# Mutating a minibinder against archaeal ribosomal protein eL18

Target, archaeal large ribosomal subunit protein eL18 (possibly one domain of it): MKPTGPTTLELRKLIIELRKLSNKQKVNLWKRIADDLEKPTRKRREANLYRINKYTKQGETALIPGKVLSLGDLDKKLTVAAYRFSNQAKEKINKIGKAITIRELIKENPKGKKIRIIG

Starting binder, a helical minibinder of 83 residues: SKERARYIEDAKDLMREIRMLPSPDDRRLRRLARKGIRAKTIKELIRISEKILKGKVSKLARKIARQIKRSMKKSLRRLKKAA

The starting design sat over a hydrophobic patch formed by target Leu69 and Leu71, bordered by polar and charged residues. Binder helix 1 made most of the contacts. Its Glu9 and Asp13 formed salt bridges with target Lys67, Arg16 and Arg19 paired with target Glu46, and Asp10 hydrogen-bonded to target Asn87. Binder Glu17 lay across both leucines, while Met20 rested on target Glu46, Ala47 and Asn48. From helix 4, Leu60 reached target Leu71.

All structures and binding effects described here were computed, and none was measured in a laboratory. Each variant was built from and compared with the reference, meaning the best design up to that point. Residues belong to the binder unless marked as the target's.

## Variant 1: L14Q + I48Y + S71D

With L14Q + I48Y + S71D, predicted binding went up relative to the starting design. Leu14 in helix 1 had made no stable contact, whereas the amide of Gln14 hydrogen-bonded to target Gln88, something a leucine side chain cannot do. Positions 48 in helix 3 and 71 in helix 4 had no lasting contact before or after, and Glu17 lost a hydrogen bond to target Ser70. The new bond was a plausible source of the gain, though it was not tested separately. All three mutations were carried forward.

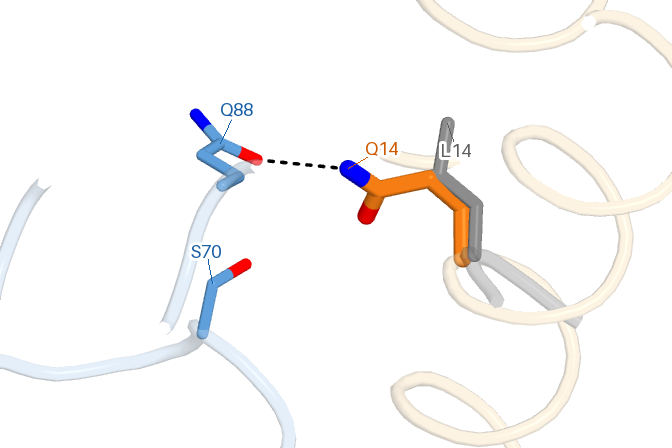
L14Q near target Ser70 and Gln88, with the old side chain in gray, the new one in orange and target residues in blue. In every panel, a dashed line is a polar contact in that particular model; the description keeps to bonds found in a majority of the models.

## Variant 2: M20E

Against the reference, M20E was predicted to be far worse. Met20 in helix 1 had packed against target Glu46 and Ala47, and with glutamate there the binder could not be placed reliably. Replacing a flexible, nonpolar side chain with a carboxylate probably cost packing and set two negative charges side by side. The mutation was dropped.

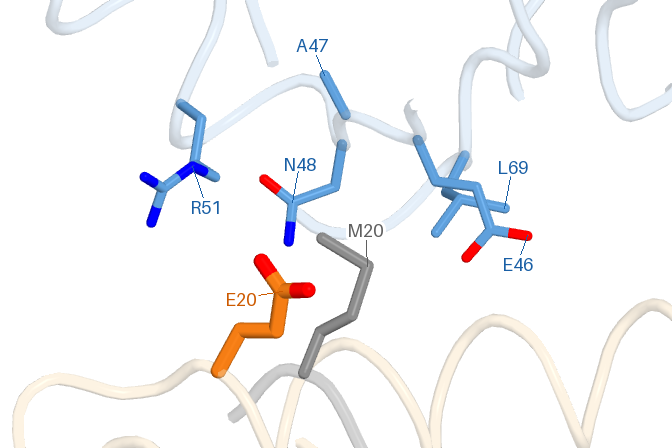
M20E with target Glu46, Ala47, Asn48, Arg51 and Leu69.

## Variant 3: R16A + R19V + L21K

The prediction classed R16A + R19V + L21K as strongly affinity-reducing, and the reference stood. Both helix 1 arginines had formed salt bridges with target Glu46, while Leu21, in the following loop, had grazed target Leu71. No dependable binding mode emerged. Removing both partners of the glutamate could have been responsible, as could putting a charge near a hydrophobic surface.

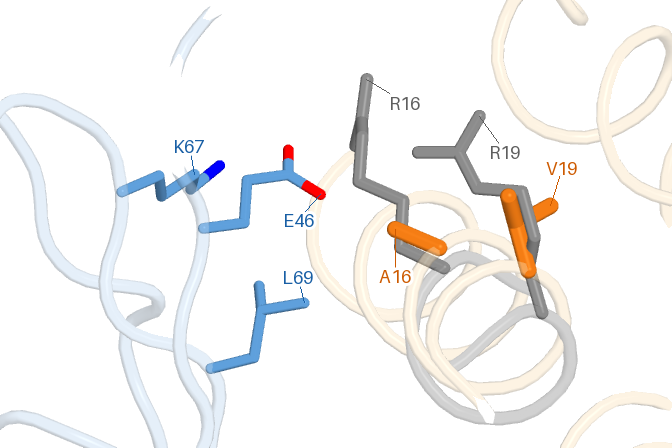
R16A + R19V with target Glu46, Lys67 and Leu69.

## Variant 4: D13I + R16H + I64T

As a result of D13I + R16H + I64T, much of the predicted affinity was lost. Asp13 had paired with target Lys67 and packed against target Leu69 and Ser86. Arg16 had paired with target Glu46, and Ile64 in helix 4 had touched target Leu71. The variant's placement was uncertain, but isoleucine and a mostly neutral histidine would be unlikely to replace the two salt bridges. The share due to each mutation was unknown, and none was kept.

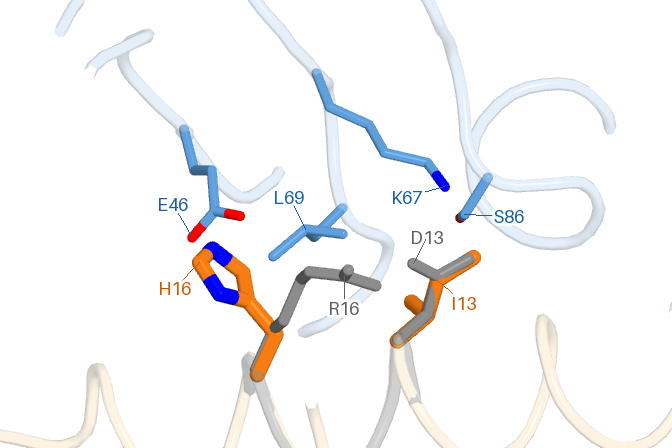
D13I + R16H laid onto the earlier design's pose, with target Glu46, Lys67, Leu69 and Ser86.

## Variant 5: E17S + E44K

E17S + E44K was predicted to make a much tighter binder than the reference. Glu17 had hydrogen-bonded to target Asn48 and the backbone of target Ser70 and Leu71, while lying against both target leucines. Ser17 kept those polar partners and the contact with target Leu71, and added a bond from its own backbone to target Asn48. Position 44 in helix 3 made no persistent contact in either form.

The interface also broadened. Leu21 and Ile68 packed against target Leu71, and Gln67 bonded to the backbone of target Gly72, although Arg19 lost its salt bridge. A small, neutral residue at 17 may have let the helices settle without burying a charge, but a contribution from Lys44 could not be excluded. This variant became the reference.

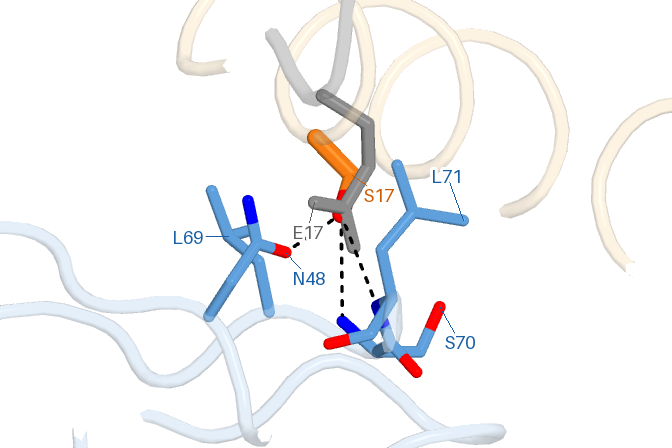
E17S with target Asn48, Leu69, Ser70 and Leu71.

## Variant 6: R6H + I64S

Following R6H + I64S, the binder was expected to bind about as strongly as before. His6 in helix 1 gave up a glancing contact with target Asn87, and Ser64 lost the packing of isoleucine against target Leu71. Ser17 also lost its bond to the backbone of target Ser70. Ile18 now packed against target Leu71, perhaps in compensation. Neither original side chain seemed essential in this setting, and the reference was unchanged.

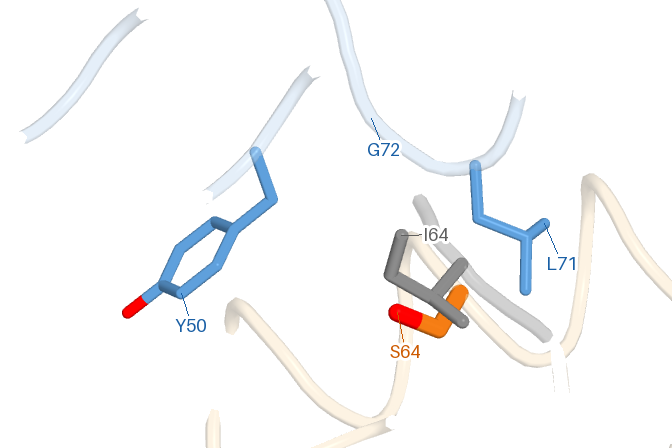
I64S with target Tyr50, Leu71 and Gly72.

## Variant 7: M20E

With M20E on the updated reference, computed binding went sharply down. Met20 had packed against target Glu46 and made a backbone hydrogen bond to target Tyr50. The glutamate variant again had no well-defined position, suggesting that the broader interface could not offset an acid beside target Glu46. Methionine was retained.

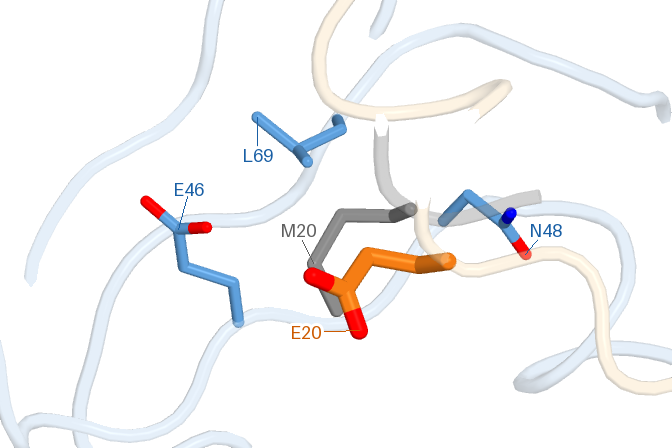
M20E with target Glu46, Asn48 and Leu69.

## Variant 8: L21F

Compared with the reference, L21F came out far worse in the prediction and was set aside. Leu21 had nestled against target Tyr50 and Leu71, but the phenylalanine variant gave no trustworthy complex. Because both side chains are hydrophobic, the likely problem was shape: a larger, rigid ring may not have fitted where the branched leucine did.

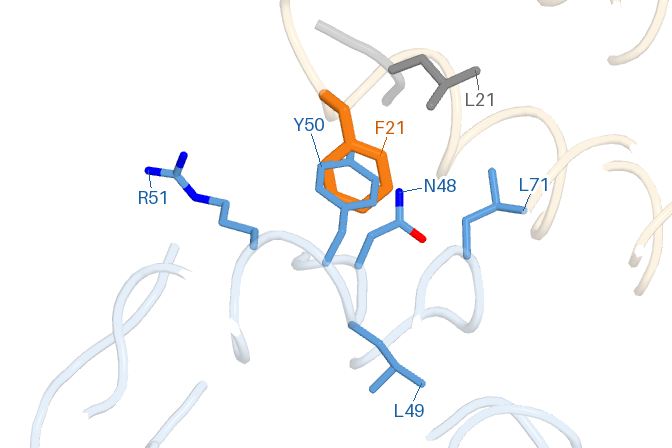
L21F laid onto the earlier design's pose, near target Asn48, Tyr50 and Leu71.

## Variant 9: I18M

I18M was classed as strongly affinity-reducing in the model and was not kept. Ile18 in helix 1 had only brushed target Leu71, yet methionine left the binding mode unresolved. That slight contact did not explain so large an effect. The isoleucine may have supported the binder's own packing.

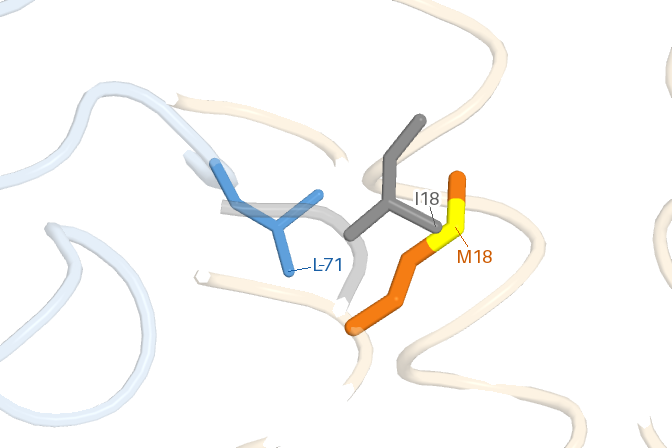
I18M with target Leu71.

## Variant 10: L21F + D71N

L21F + D71N resulted in a large loss of predicted affinity, so the reference stayed. In the reference, Leu21 lay against target Tyr50 and Leu71, and Asp71 had by now formed a hydrogen bond to target Gln88. The variant could not be positioned with confidence. Since L21F alone had already been very damaging, this said little about asparagine at 71.

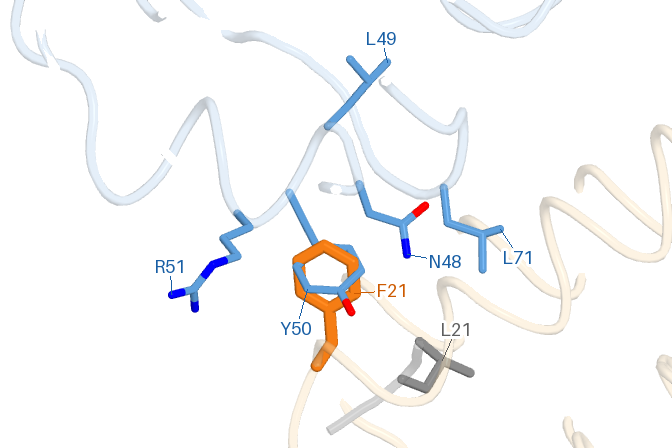
L21F superimposed on the earlier design's pose, with target Asn48, Leu49, Tyr50, Arg51 and Leu71.

## Variant 11: Q67S

Q67S was predicted to give a tighter binder than the reference. Gln67 in helix 4 had hydrogen-bonded to the backbone of target Gly72. Ser67 preserved that bond, packed against the glycine and gained a hydrogen bond to target Lys92.

Nearby, Lys63 and Arg70 formed salt bridges with target Asp75 and Asp73 respectively, and Ile64 reached target Tyr50, while Ser17 lost its packing against target Leu71. The shorter side chain probably let helix 4 approach the target loop more closely. As the only mutation, Q67S could be credited with the gain, and it was carried forward.

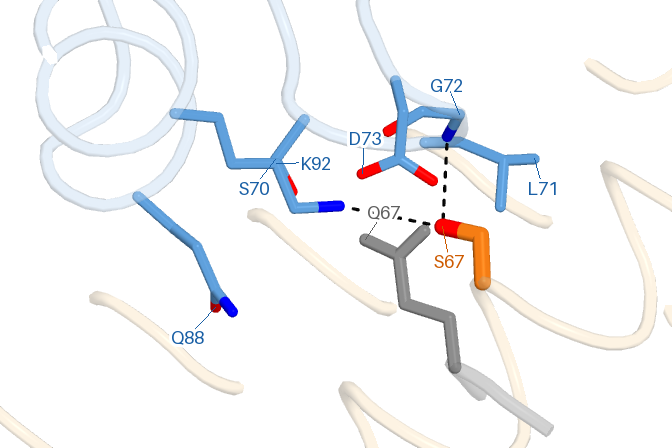
Q67S near target Gly72, Asp73, Gln88 and Lys92.

## Variant 12: R6N + S17N + S67Y

Following R6N + S17N + S67Y, the binder was expected to bind much more weakly. Arg6 had only skimmed target Asn87, but both serines were well engaged: Ser17 with target Asn48 and Leu69, and Ser67 with target Gly72 and Lys92. No reliable complex was obtained. Crowding at either serine position was a reasonable inference, particularly with a tyrosine ring facing the target loop. The variant was discarded.

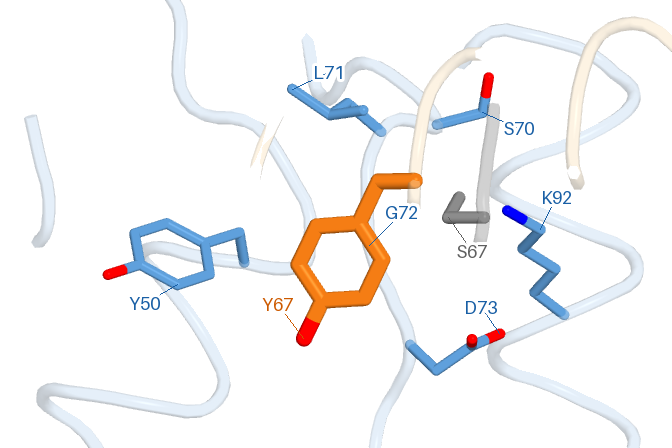
S67Y near target Tyr50, Gly72, Asp73 and Lys92.

## Variant 13: Q14V + L60Q + I68V

With Q14V + L60Q + I68V, modelled binding went down, and the reference was retained. Val14 lost the hydrogen bond to target Gln88 and made only light contact with target Ser70, Leu71 and Gln88. In helix 4, Gln60 still met target Tyr50 and Val68 still met target Leu71, but Ile64 lost its packing against that leucine. The missing bond and thinner hydrophobic cover could both have contributed.

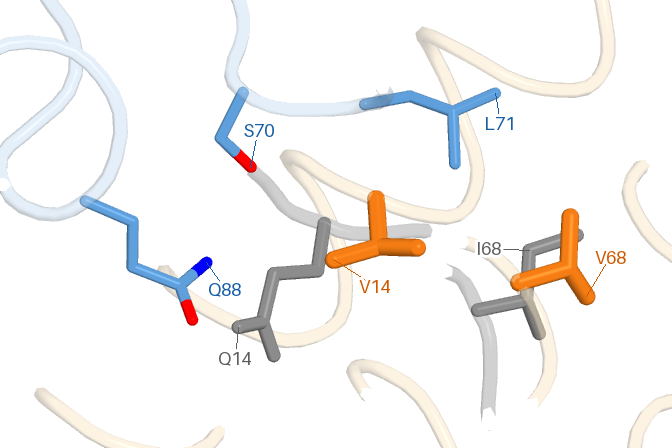
Q14V + I68V with target Ser70, Leu71 and Gln88.

## Variant 14: R6S + M20V + I64F

Against the reference, R6S + M20V + I64F was computed to be far worse and was dropped. Ser6 lost the faint contact with target Asn87, and Val20 packed against target Leu69 instead of target Glu46. Phe64 kept target Tyr50 and Leu71 as partners and added target Gly72.

Helix 1 appeared to shift. Asp10 traded its bond to target Asn87 for packing against target Gln88, and Asp13 traded its salt bridge for hydrogen bonds to target Ser70. Leu21 also came off target Leu71. The new contacts apparently did not make up for those they displaced.

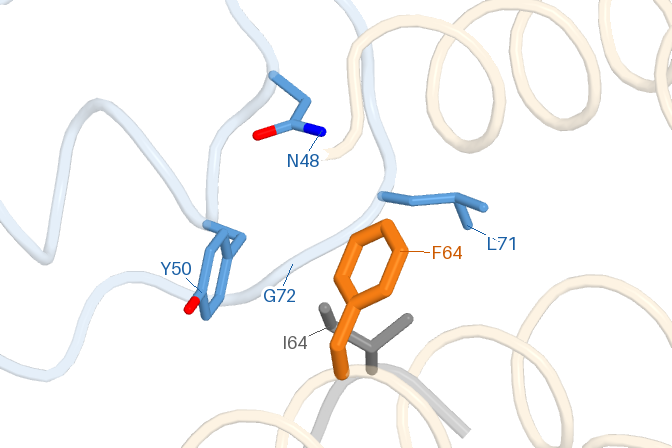
I64F with target Asn48, Tyr50, Leu71 and Gly72.

## Variant 15: D71H

The prediction classed D71H as strongly affinity-reducing. Asp71, which had no stable contact when introduced, now held both a hydrogen bond to target Gln88 and a salt bridge with target Lys92. Histidine left the binder without a convincing placement, probably because it is bulkier and lacks the negative charge that suited the lysine. Aspartate was kept.

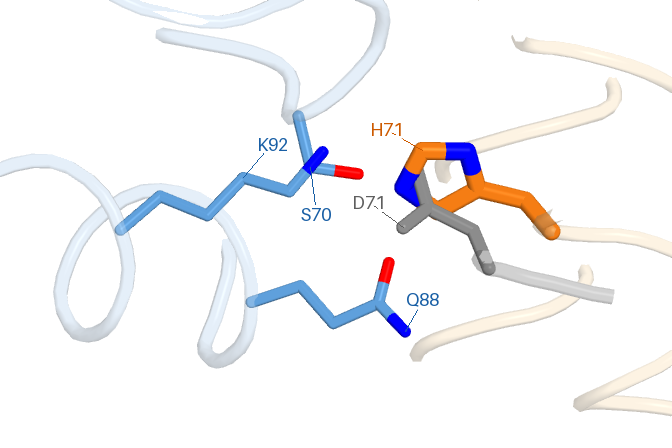
D71H with target Ser70, Gln88 and Lys92.

## Variant 16: M20N + D71Q

As a result of M20N + D71Q, predicted affinity fell steeply, and neither mutation was adopted. Asparagine shortened and polarized the side chain that had rested on target Glu46, while glutamine removed the charge that had paired with target Lys92. The complex was poorly defined, and either change might have accounted for that.

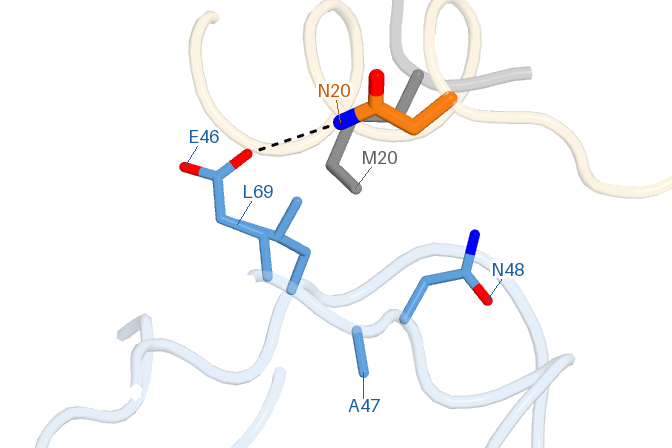
M20N with target Glu46, Ala47, Asn48 and Leu69.

## Variant 17: M20E

M20E, now made alongside Ser67, was predicted to give a much looser binder than the reference. Met20 had still packed against target Glu46, and glutamate once more produced no credible arrangement. The added helix 4 contacts evidently did not overcome the presumed repulsion, and the reference stood.

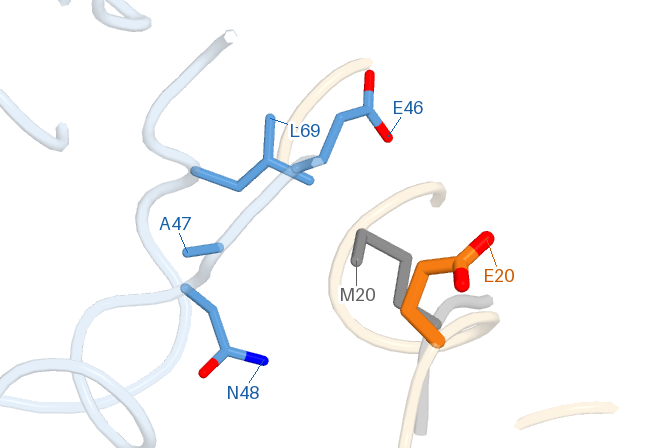
M20E beside target Glu46, Ala47, Asn48 and Leu69.

## Variant 18: D10Q + L21Y

Following D10Q + L21Y, the binder was expected to bind far more weakly, and the pair was rejected. Asp10 had bonded to target Asn87, and Leu21 had fitted against target Tyr50 and Leu71. The new contacts could not be established. The result was consistent with an aromatic ring fitting poorly at 21, although Gln10 may have added to the loss.

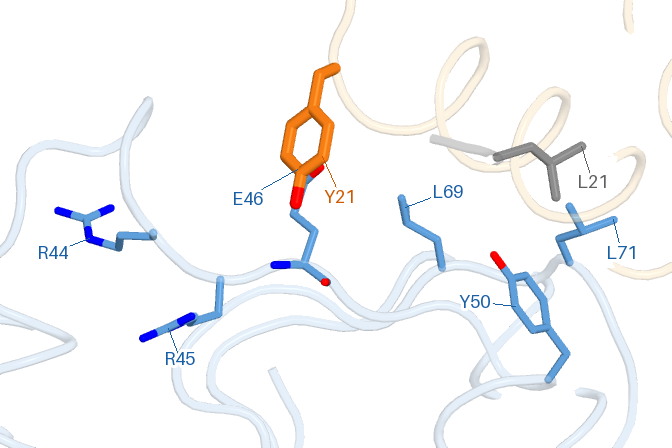
L21Y laid onto the earlier design's pose, near target Glu46, Tyr50, Leu69 and Leu71.

## Variant 19: D10H + R70Y

With D10H + R70Y, predicted binding went far down, and the variant was not kept. Asp10 had hydrogen-bonded to target Asn87, and Arg70 had paired with target Asp73 despite lying near the like charge of target Lys92. Neither replacement held a stable contact. The bond from Gln14 to target Gln88 and the salt bridge from Lys63 to target Asp75 also disappeared, suggesting that these polar contacts supported one another.

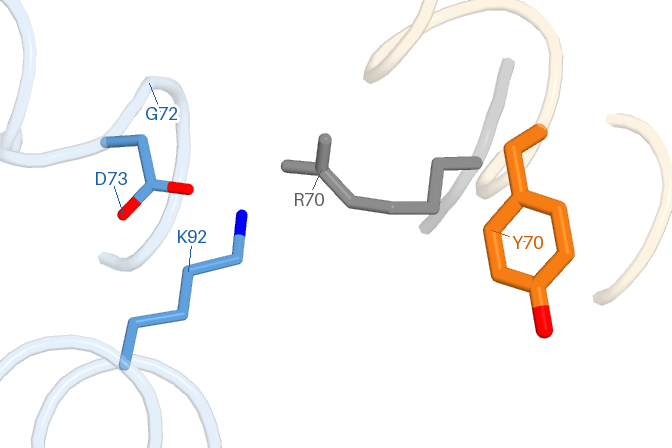
R70Y with target Gly72, Asp73 and Lys92.

## The resulting design

The best design was variant 11, which carried L14Q + E17S + E44K + I48Y + Q67S + S71D. It was predicted to bind far better than the start, through a confidently modelled interface spanning helices 1 and 4.

Its sequence: SKERARYIEDAKDQMRSIRMLPSPDDRRLRRLARKGIRAKTIKKLIRYSEKILKGKVSKLARKIARSIKRDMKKSLRRLKKAA

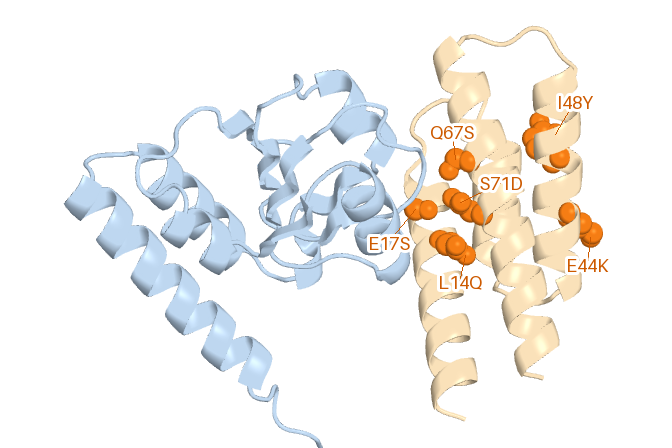
The whole final complex, with the target in pale blue, the binder in pale orange and side chains that differ from the start as orange spheres.

## What this target wants from a binder

The predictions favored aliphatic side chains over target Tyr50 and Leu71, supplied by Leu21, Leu60, Ile64 and Ile68, with Met20 resting on target Glu46. Single mutations supported keeping Ile18, Met20 and Leu21, whereas position 64 tolerated serine in one earlier setting. Close to the target strand and loop, the predictions favored small, neutral, polar residues: serine at 67 and, with less direct evidence, at 17.

Around this center they favored complementary polar groups. On helix 1, Asp10 and Gln14 bonded to target Asn87 and Gln88, while Asp13 and Arg16 paired with target Lys67 and Glu46. On helix 4, Lys63, Arg70 and Lys74 met target Asp75, Asp73 and Glu91, and Asp71 met target Gln88 and Lys92.

The clearest things to avoid were glutamate at 20, an aromatic ring at 21, methionine at 18 and histidine at 71. Variants that enlarged both serines or removed the matched polar partners were also predicted to bind more weakly, although those mutations came in combinations that left their individual costs unresolved.